# A nanobody against a helical face of a *Methyloversatilis* globin

The surface this nanobody covers, on a bacterial-like globin family protein from *Methyloversatilis*, is mostly helical, with nonpolar side chains set among charged and polar ones. The binder meets it with all three CDR loops and part of its framework.

Target sequence: MTSGATRPPSMFQQIGGEAPLRRLVNAFYDIVETHPDGAPVHALHQHGFGVAHLREAQFEFLCGFLGGPRYYAERMGHANLRQMHAHVAISQEEIVSWLRCMVHAIEATDIPMDVAPKLMQHLTRAAEALKNRP

Starting nanobody: QVQLVESGGGVVQAGGSLRLSCAASGSIRGLYVDAWYRQAPGNVRRLVAAIFSGFGITNYEDSVRGRFTISRDNAENTVSLQMNSLKPEDTAIYYCNVHIYPKGTLDSDESWGQGTQVTVSS

Modelled complex:
Amino acid sequence: MTSGATRPPSMFQQIGGEAPLRRLVNAFYDIVETHPDGAPVHALHQHGFGVAHLREAQFEFLCGFLGGPRYYAERMGHANLRQMHAHVAISQEEIVSWLRCMVHAIEATDIPMDVAPKLMQHLTRAAEALKNRP
Amino acid sequence: QVQLVESGGGVVQAGGSLRLSCAASGSIRGLYVDAWYRQAPGNVRRLVAAIFSGFGITNYEDSVRGRFTISRDNAENTVSLQMNSLKPEDTAIYYCNVHIYPKGTLDSDESWGQGTQVTVSS
């Protein structure tokens, strides 16, 4: 059982749960597919797997990653981010592209600006952990 | 539209330091990301550093991490790159860049400076 202290709300709860997160993910992928900022990320998606599956998989993963329902881990049996990306070349260029697209998506959607910096810090740590090329 | 002007380039001996500045004129509305890129002779323009204003996030290419620092002065509307422990391979034209994301839209704007030369002698 927990001690007498209450737990702080998860990042998932702070952004408002599934609906705002799904809107964020959809805006992010729209940006990746259509804007120059996303070209390095878009190229990875086109050379790896089909793009239609990525929206749902990313949403499921981020739910669990941010402290919400663990849809991805329950479906796949694990959520090891580095293992899932071991076959894809990810350099600093792809990471910065990804982060730019996410900043754009945050500004294009209704993520509360009083939580957006913490959300970005969580996402940045995850993205940096995926780097496997110079 | 935002106009960017770089300054602070020059010739410096290996091991030395330079500070590049990028002054922006015009209106920046919305979220924005500032960056420095560089282009060595015969190579493509490559990212050096980025700063994500309002988020406390900086990002550096591996070869400059620990030696270069990107920062922004909002009062002066200026982005700087402090370059320490310079090496001959840092020789390049350095360009500042800004991306601006207006609220509530998928539109964005991008601006580039004209470039400033940095030459590091051995």

Numbering runs sequentially along each chain and follows no antibody scheme. Every structure and binding effect here is a computed prediction, not something measured at the bench. Each design makes one mutation in the binder and is compared with the template, the best design up to that point.

## Leu106→Ala

In CDR3, Leu106 rests against target Ile31, and its backbone hydrogen-bonds to target His35 and His104. After Leu106→Ala, the binder likely binds as before, and the template stays. Alanine keeps only the His104 bond, so the other contacts seem dispensable in this background.

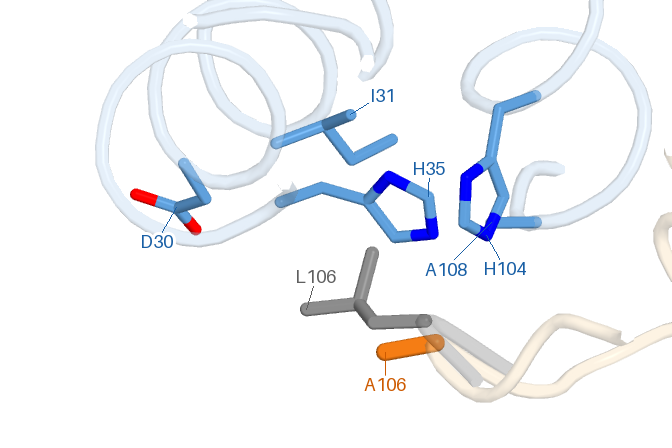
Leu106→Ala near target Ile31, His35 and His104, with the old side chain gray, the new one orange and target residues blue. Each close-up shows one of several predicted models, with close polar atoms joined by dashes; the text follows the consensus of the predictions, so the two can differ.

## Tyr101→Phe

Tyr101, also in CDR3, hydrogen-bonds to target Asp37 and lies against Asp37, Val103, His104 and Glu107. The Tyr101→Phe variant's predicted affinity declines relative to the template. It has no reliable pose to inspect, but only the hydroxyl is gone, which suggests that a polar tip suits this partly acidic spot.

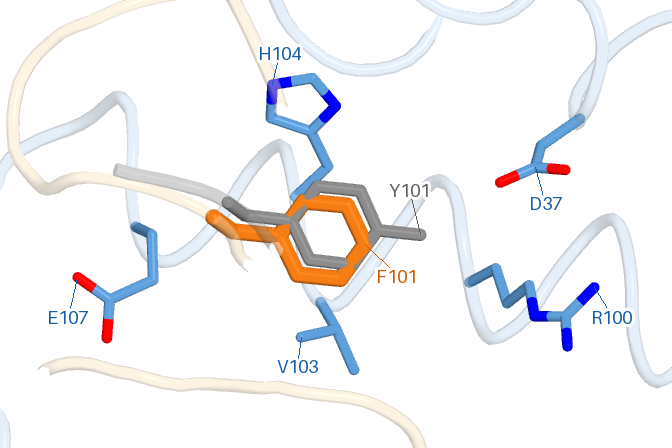
Tyr101→Phe among target Asp37, Val103, His104 and Glu107.

## His99→Lys

His99 of CDR3 sits against target Asp37 and Arg100, hydrogen-bonding to the aspartate. In a word, the prediction for His99→Lys is neutral, so histidine stays. Lysine forms a salt bridge with Asp37 but gives up histidine's packing, and the two effects may cancel.

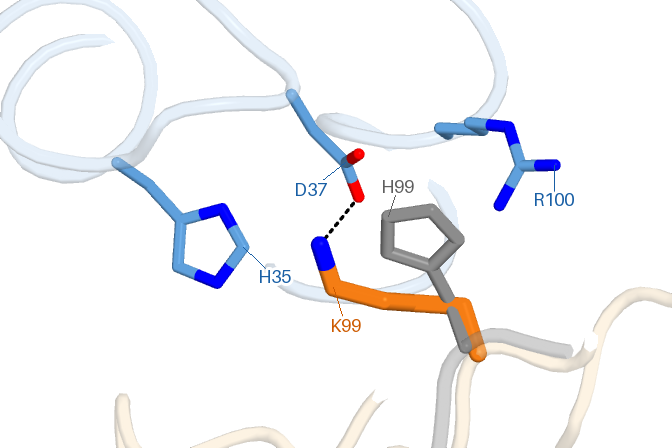
His99→Lys beside target His35, Asp37 and Arg100.

## Phe55→Gln

Phe55 in CDR2 covers target Val103, Ala116, Pro117 and Met120, while its backbone hydrogen-bonds to target Gln121. After Phe55→Gln, the binder is predicted to bind far more loosely. The variant cannot be placed with confidence; presumably a polar amide is a poor cover for so hydrophobic a patch.

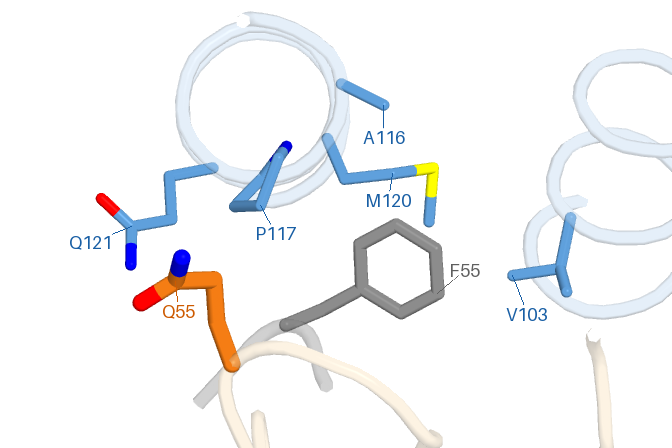
Phe55→Gln laid onto the template's pose, with target Val103, Ala116, Pro117, Met120 and Gln121.

## Tyr101→Asn

This mutation replaces the tyrosine that reaches target Asp37 and lines Val103, His104 and Glu107. In silico, the Tyr101→Asn variant's affinity falls far below the template's. No dependable pose emerges. Asparagine can hydrogen-bond, but it probably lacks the reach and broad face of the ring.

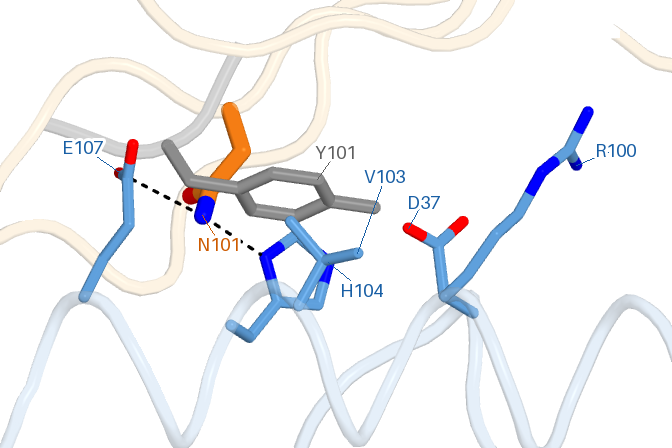
Tyr101→Asn with target Asp37, Val103, His104 and Glu107.

## Ile57→Thr

Ile57 in CDR2 leans on target Met120, Gln121 and Thr124. If I had to sum up the prediction for Ile57→Thr, it would be worse. Threonine retains only the Gln121 contact. Over in CDR3, binder Ser108 gains contact with target His35 as Leu106 loses its backbone bond there. The likeliest cost is the lost nonpolar packing against Met120 and Thr124.

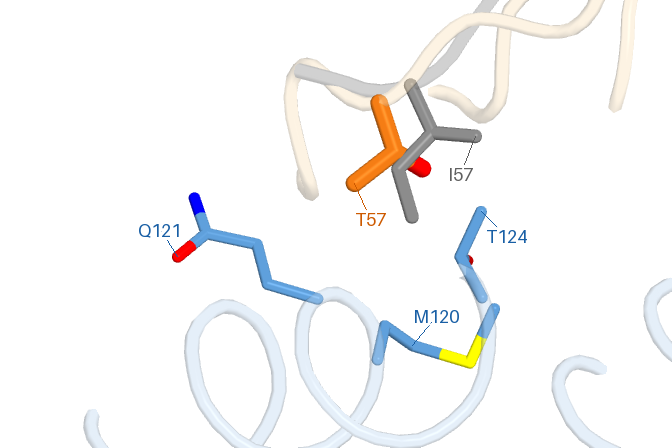
Ile57→Thr against target Met120, Gln121 and Thr124.

## Tyr101→Leu

Here an aliphatic side chain replaces the tyrosine lying between target Asp37, Val103, His104 and Glu107. After Tyr101→Leu, the binder likely binds much more loosely, and its placement is uncertain. Leucine and asparagine both fare worse than phenylalanine, so I infer that the aromatic ring matters most and the hydroxyl adds to it.

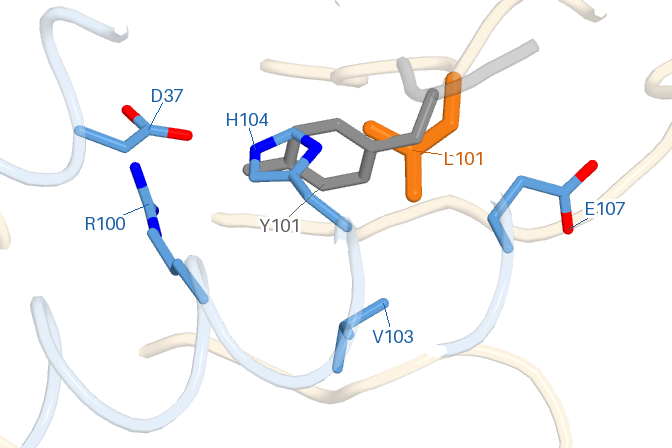
Tyr101→Leu with target Asp37, Val103, His104 and Glu107.

## Phe55→Ile

Isoleucine takes the place of the ring that spans target Val103, Ala116, Pro117 and Met120. The Phe55→Ile variant's computed affinity drops steeply relative to the template, with no trustworthy pose. Hydrophobicity alone seems insufficient, perhaps because a short, β-branched side chain cannot stretch across the patch.

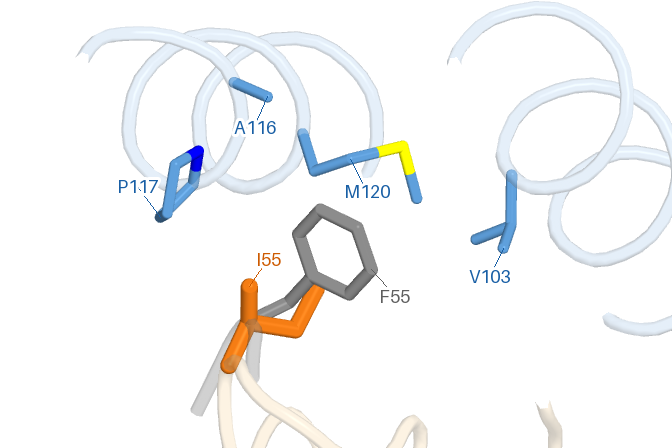
Phe55→Ile superposed on the template's pose, with target Val103, Ala116, Pro117 and Met120.

## Pro102→Arg

Pro102 in CDR3 only grazes target Glu107. The one-word prediction for Pro102→Arg is better, and this design becomes the template. Arginine also just brushes Glu107 and forms no salt bridge, so the contacts do not explain the gain. Removing proline may let the loop settle differently, but that is conjecture.

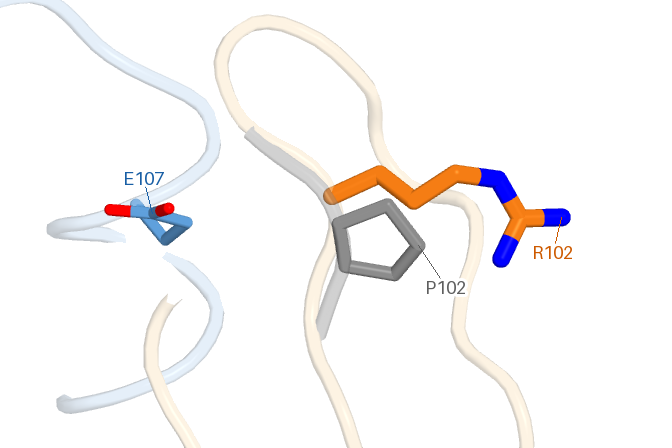
Pro102→Arg near target Glu107.

## His99→Lys on the Arg102 template

In this template, His99 touches and hydrogen-bonds to target Asp37. After His99→Lys, the binder likely binds about as well as before, and the mutation is not kept. Lysine again pairs with Asp37, but binder Val33 and Asn97 both lose contact with target Arg100. An added positive charge near that arginine may offset the new salt bridge.

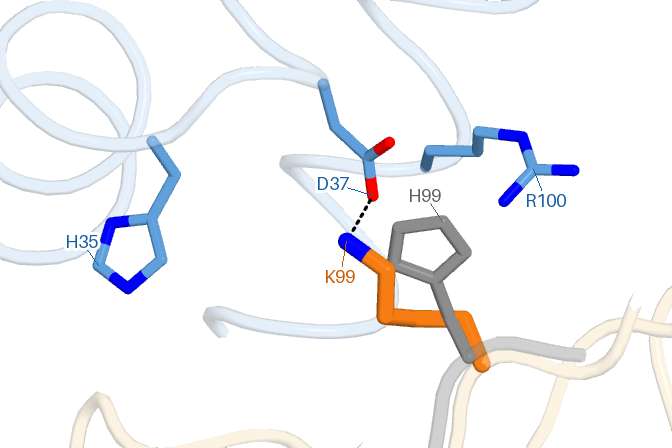
His99→Lys in the Arg102 background, with target His35, Asp37 and Arg100.

## Ile57→Ser

Ile57 now packs against target Met120 and Thr124. The Ile57→Ser variant's modelled affinity is far below the template's, and no convincing pose is found. Serine offers even less carbon than threonine, and although the templates differ, the larger penalty fits a need for nonpolar bulk.

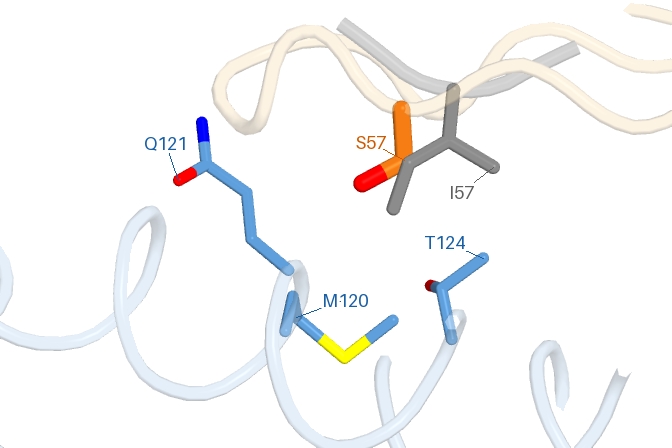
Ile57→Ser beside target Met120, Gln121 and Thr124.

## Leu106→Ala on the Arg102 template

Leu106 still contacts target Ile31, but here its only backbone bond is to target His104. The predicted verdict on Leu106→Ala in this setting is worse. Alanine keeps that bond and loses Ile31, just as it did when the mutation was neutral. The leucine's value apparently depends on the surrounding loop, though the contacts do not show why.

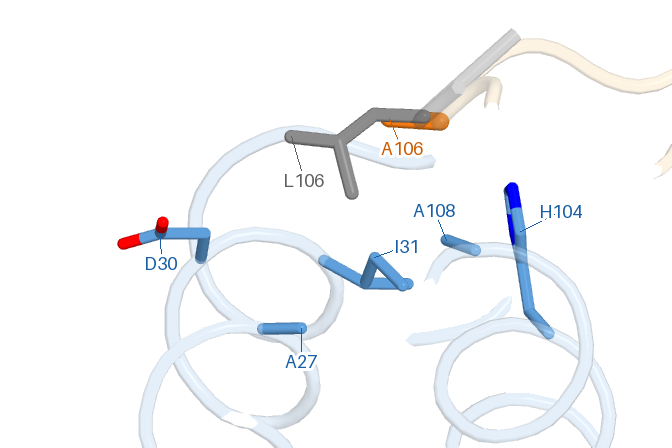
Leu106→Ala in the Arg102 background, near target Ile31, His104 and Ala108.

## His99→Tyr

A larger ring replaces the histidine that hydrogen-bonds to target Asp37. After His99→Tyr, the binder is expected to bind much more weakly, and its pose is unresolved. Tyrosine may be too bulky and rigid for a space that accepts histidine or a flexible lysine.

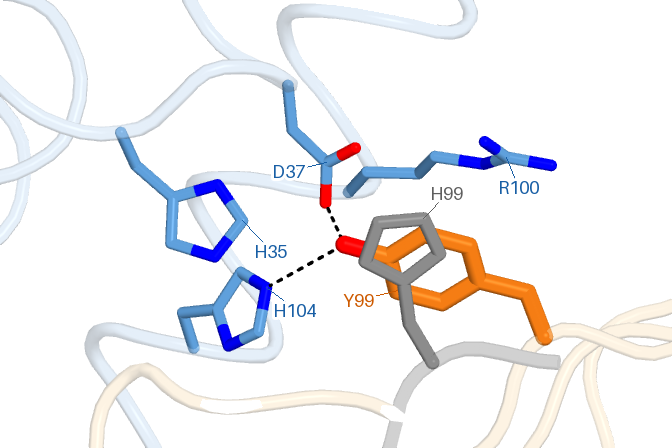
His99→Tyr among target His35, Asp37, Arg100 and His104.

## Phe55→Met

Phe55 continues to cover target Val103, Ala116, Pro117 and Met120. In silico, the Phe55→Met variant's affinity declines relative to the template. Methionine holds Ala116, Pro117 and Met120, with a backbone bond to target Gln121, but misses Val103. Being both long and nonpolar probably makes it less damaging than glutamine or isoleucine, though it still covers less than the ring.

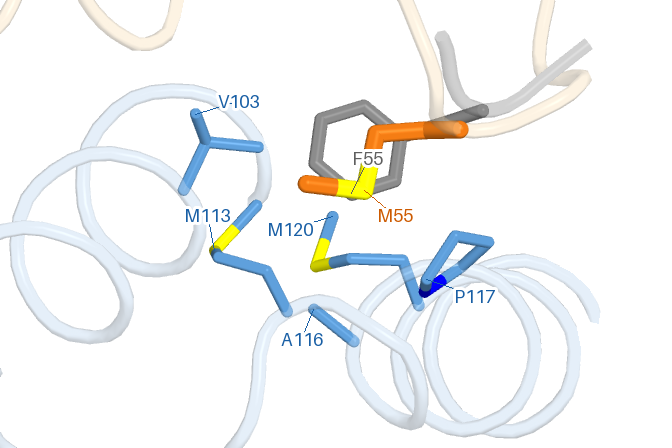
Phe55→Met over target Val103, Ala116, Pro117 and Met120.

## His99→Glu

This mutation puts an acid in place of the histidine bonded to target Asp37. If I had to put the prediction for His99→Glu in a word, it would be better, and glutamate joins Arg102 in the template. It forms a salt bridge with target Arg100 despite sitting near the like charge of Asp37. Since lysine's pairing with Asp37 brings no net gain, Arg100 looks like the more rewarding partner.

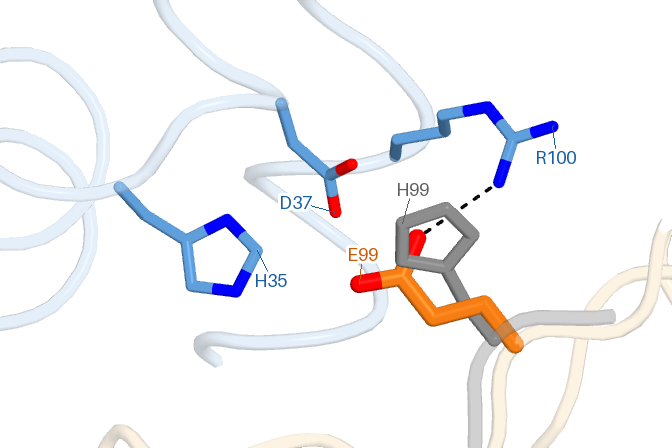
His99→Glu with target His35, Asp37 and Arg100.

## Thr105→Ser

Thr105 in CDR3 makes only glancing contact with target His104 and Ala108. After Thr105→Ser, the binder likely binds as before, so threonine remains. Serine shows a backbone hydrogen bond to His104, but neither that bond nor the lost methyl group seems to shift the balance.

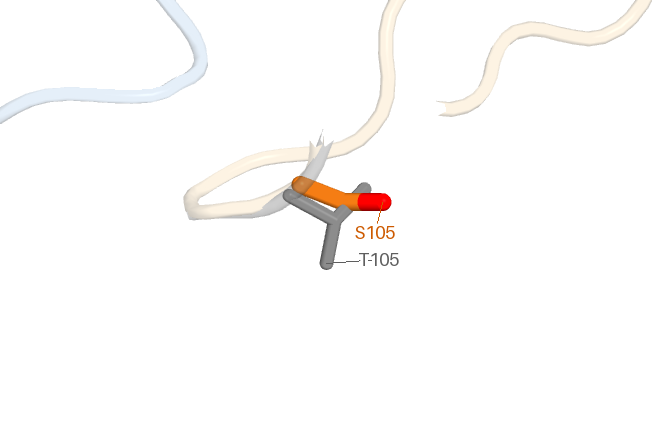
Thr105→Ser, with no target residue close enough to draw.

## Arg102→His

Arg102 lies at the fringe of the interface, scarcely reaching target Glu107. The Arg102→His variant's predicted affinity improves over the template, and histidine is kept. It makes just as little contact with Glu107, so again the interface offers no explanation. An effect on loop shape is more plausible than charge pairing, since histidine is usually uncharged.

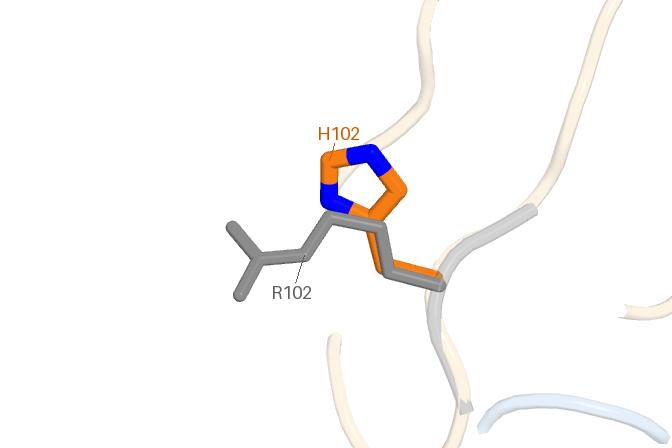
Arg102→His, with no target residue near enough to be shown.

## The resulting design

The best design overall carries His99→Glu and Pro102→His, the latter reached by way of arginine. It is predicted to bind far better than the starting nanobody, although the modelled interface is only moderately certain.

Final nanobody: QVQLVESGGGVVQAGGSLRLSCAASGSIRGLYVDAWYRQAPGNVRRLVAAIFSGFGITNYEDSVRGRFTISRDNAENTVSLQMNSLKPEDTAIYYCNVEIYHKGTLDSDESWGQGTQVTVSS

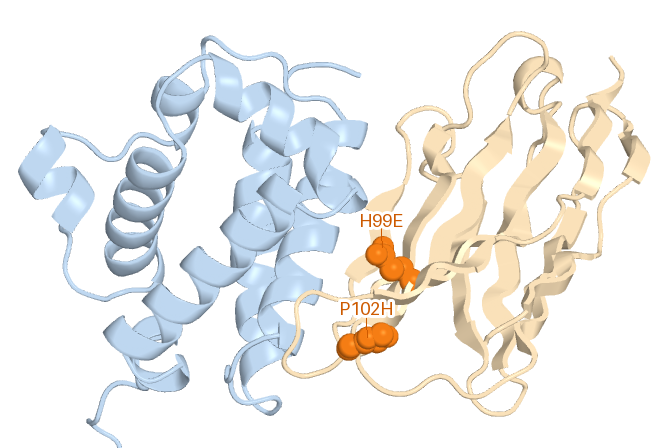
The final complex, with the target pale blue, the binder pale orange and the side chains at the mutated positions 99 and 102 as orange spheres.

## What this target wants from a binder

The predictions favor large nonpolar side chains in CDR2: phenylalanine at 55 to span target Val103, Ala116, Pro117 and Met120, and isoleucine at 57 against Met120 and Thr124. Polar replacements cost predicted affinity at both positions, and neither isoleucine nor methionine matches the ring at 55.

In CDR3 they favor tyrosine at 101, lying against target Val103, His104 and Glu107, and they penalize non-aromatic replacements most. Its hydrogen bond to target Asp37 is absent from the final model, so that bond may not be the hydroxyl's whole contribution. Position 99 does best with glutamate, which in the final model pairs with target Arg100 and hydrogen-bonds to His35; lysine adds nothing there, and tyrosine is best avoided. Leucine is the safer choice at 106, against target Ile31. Position 105 accepts threonine or serine, and 102 prefers histidine to arginine and arginine to proline, for reasons the contacts leave open.

Around these, binder Val33, Tyr37, Phe52 and Asn97 converge on target Arg100, while binder Leu31 contacts target Val103, Leu47 and Asn59 meet target Val96, and Asp62 pairs with target Lys131. These are present in both the starting and final models, but none is mutated here, so their importance remains untested.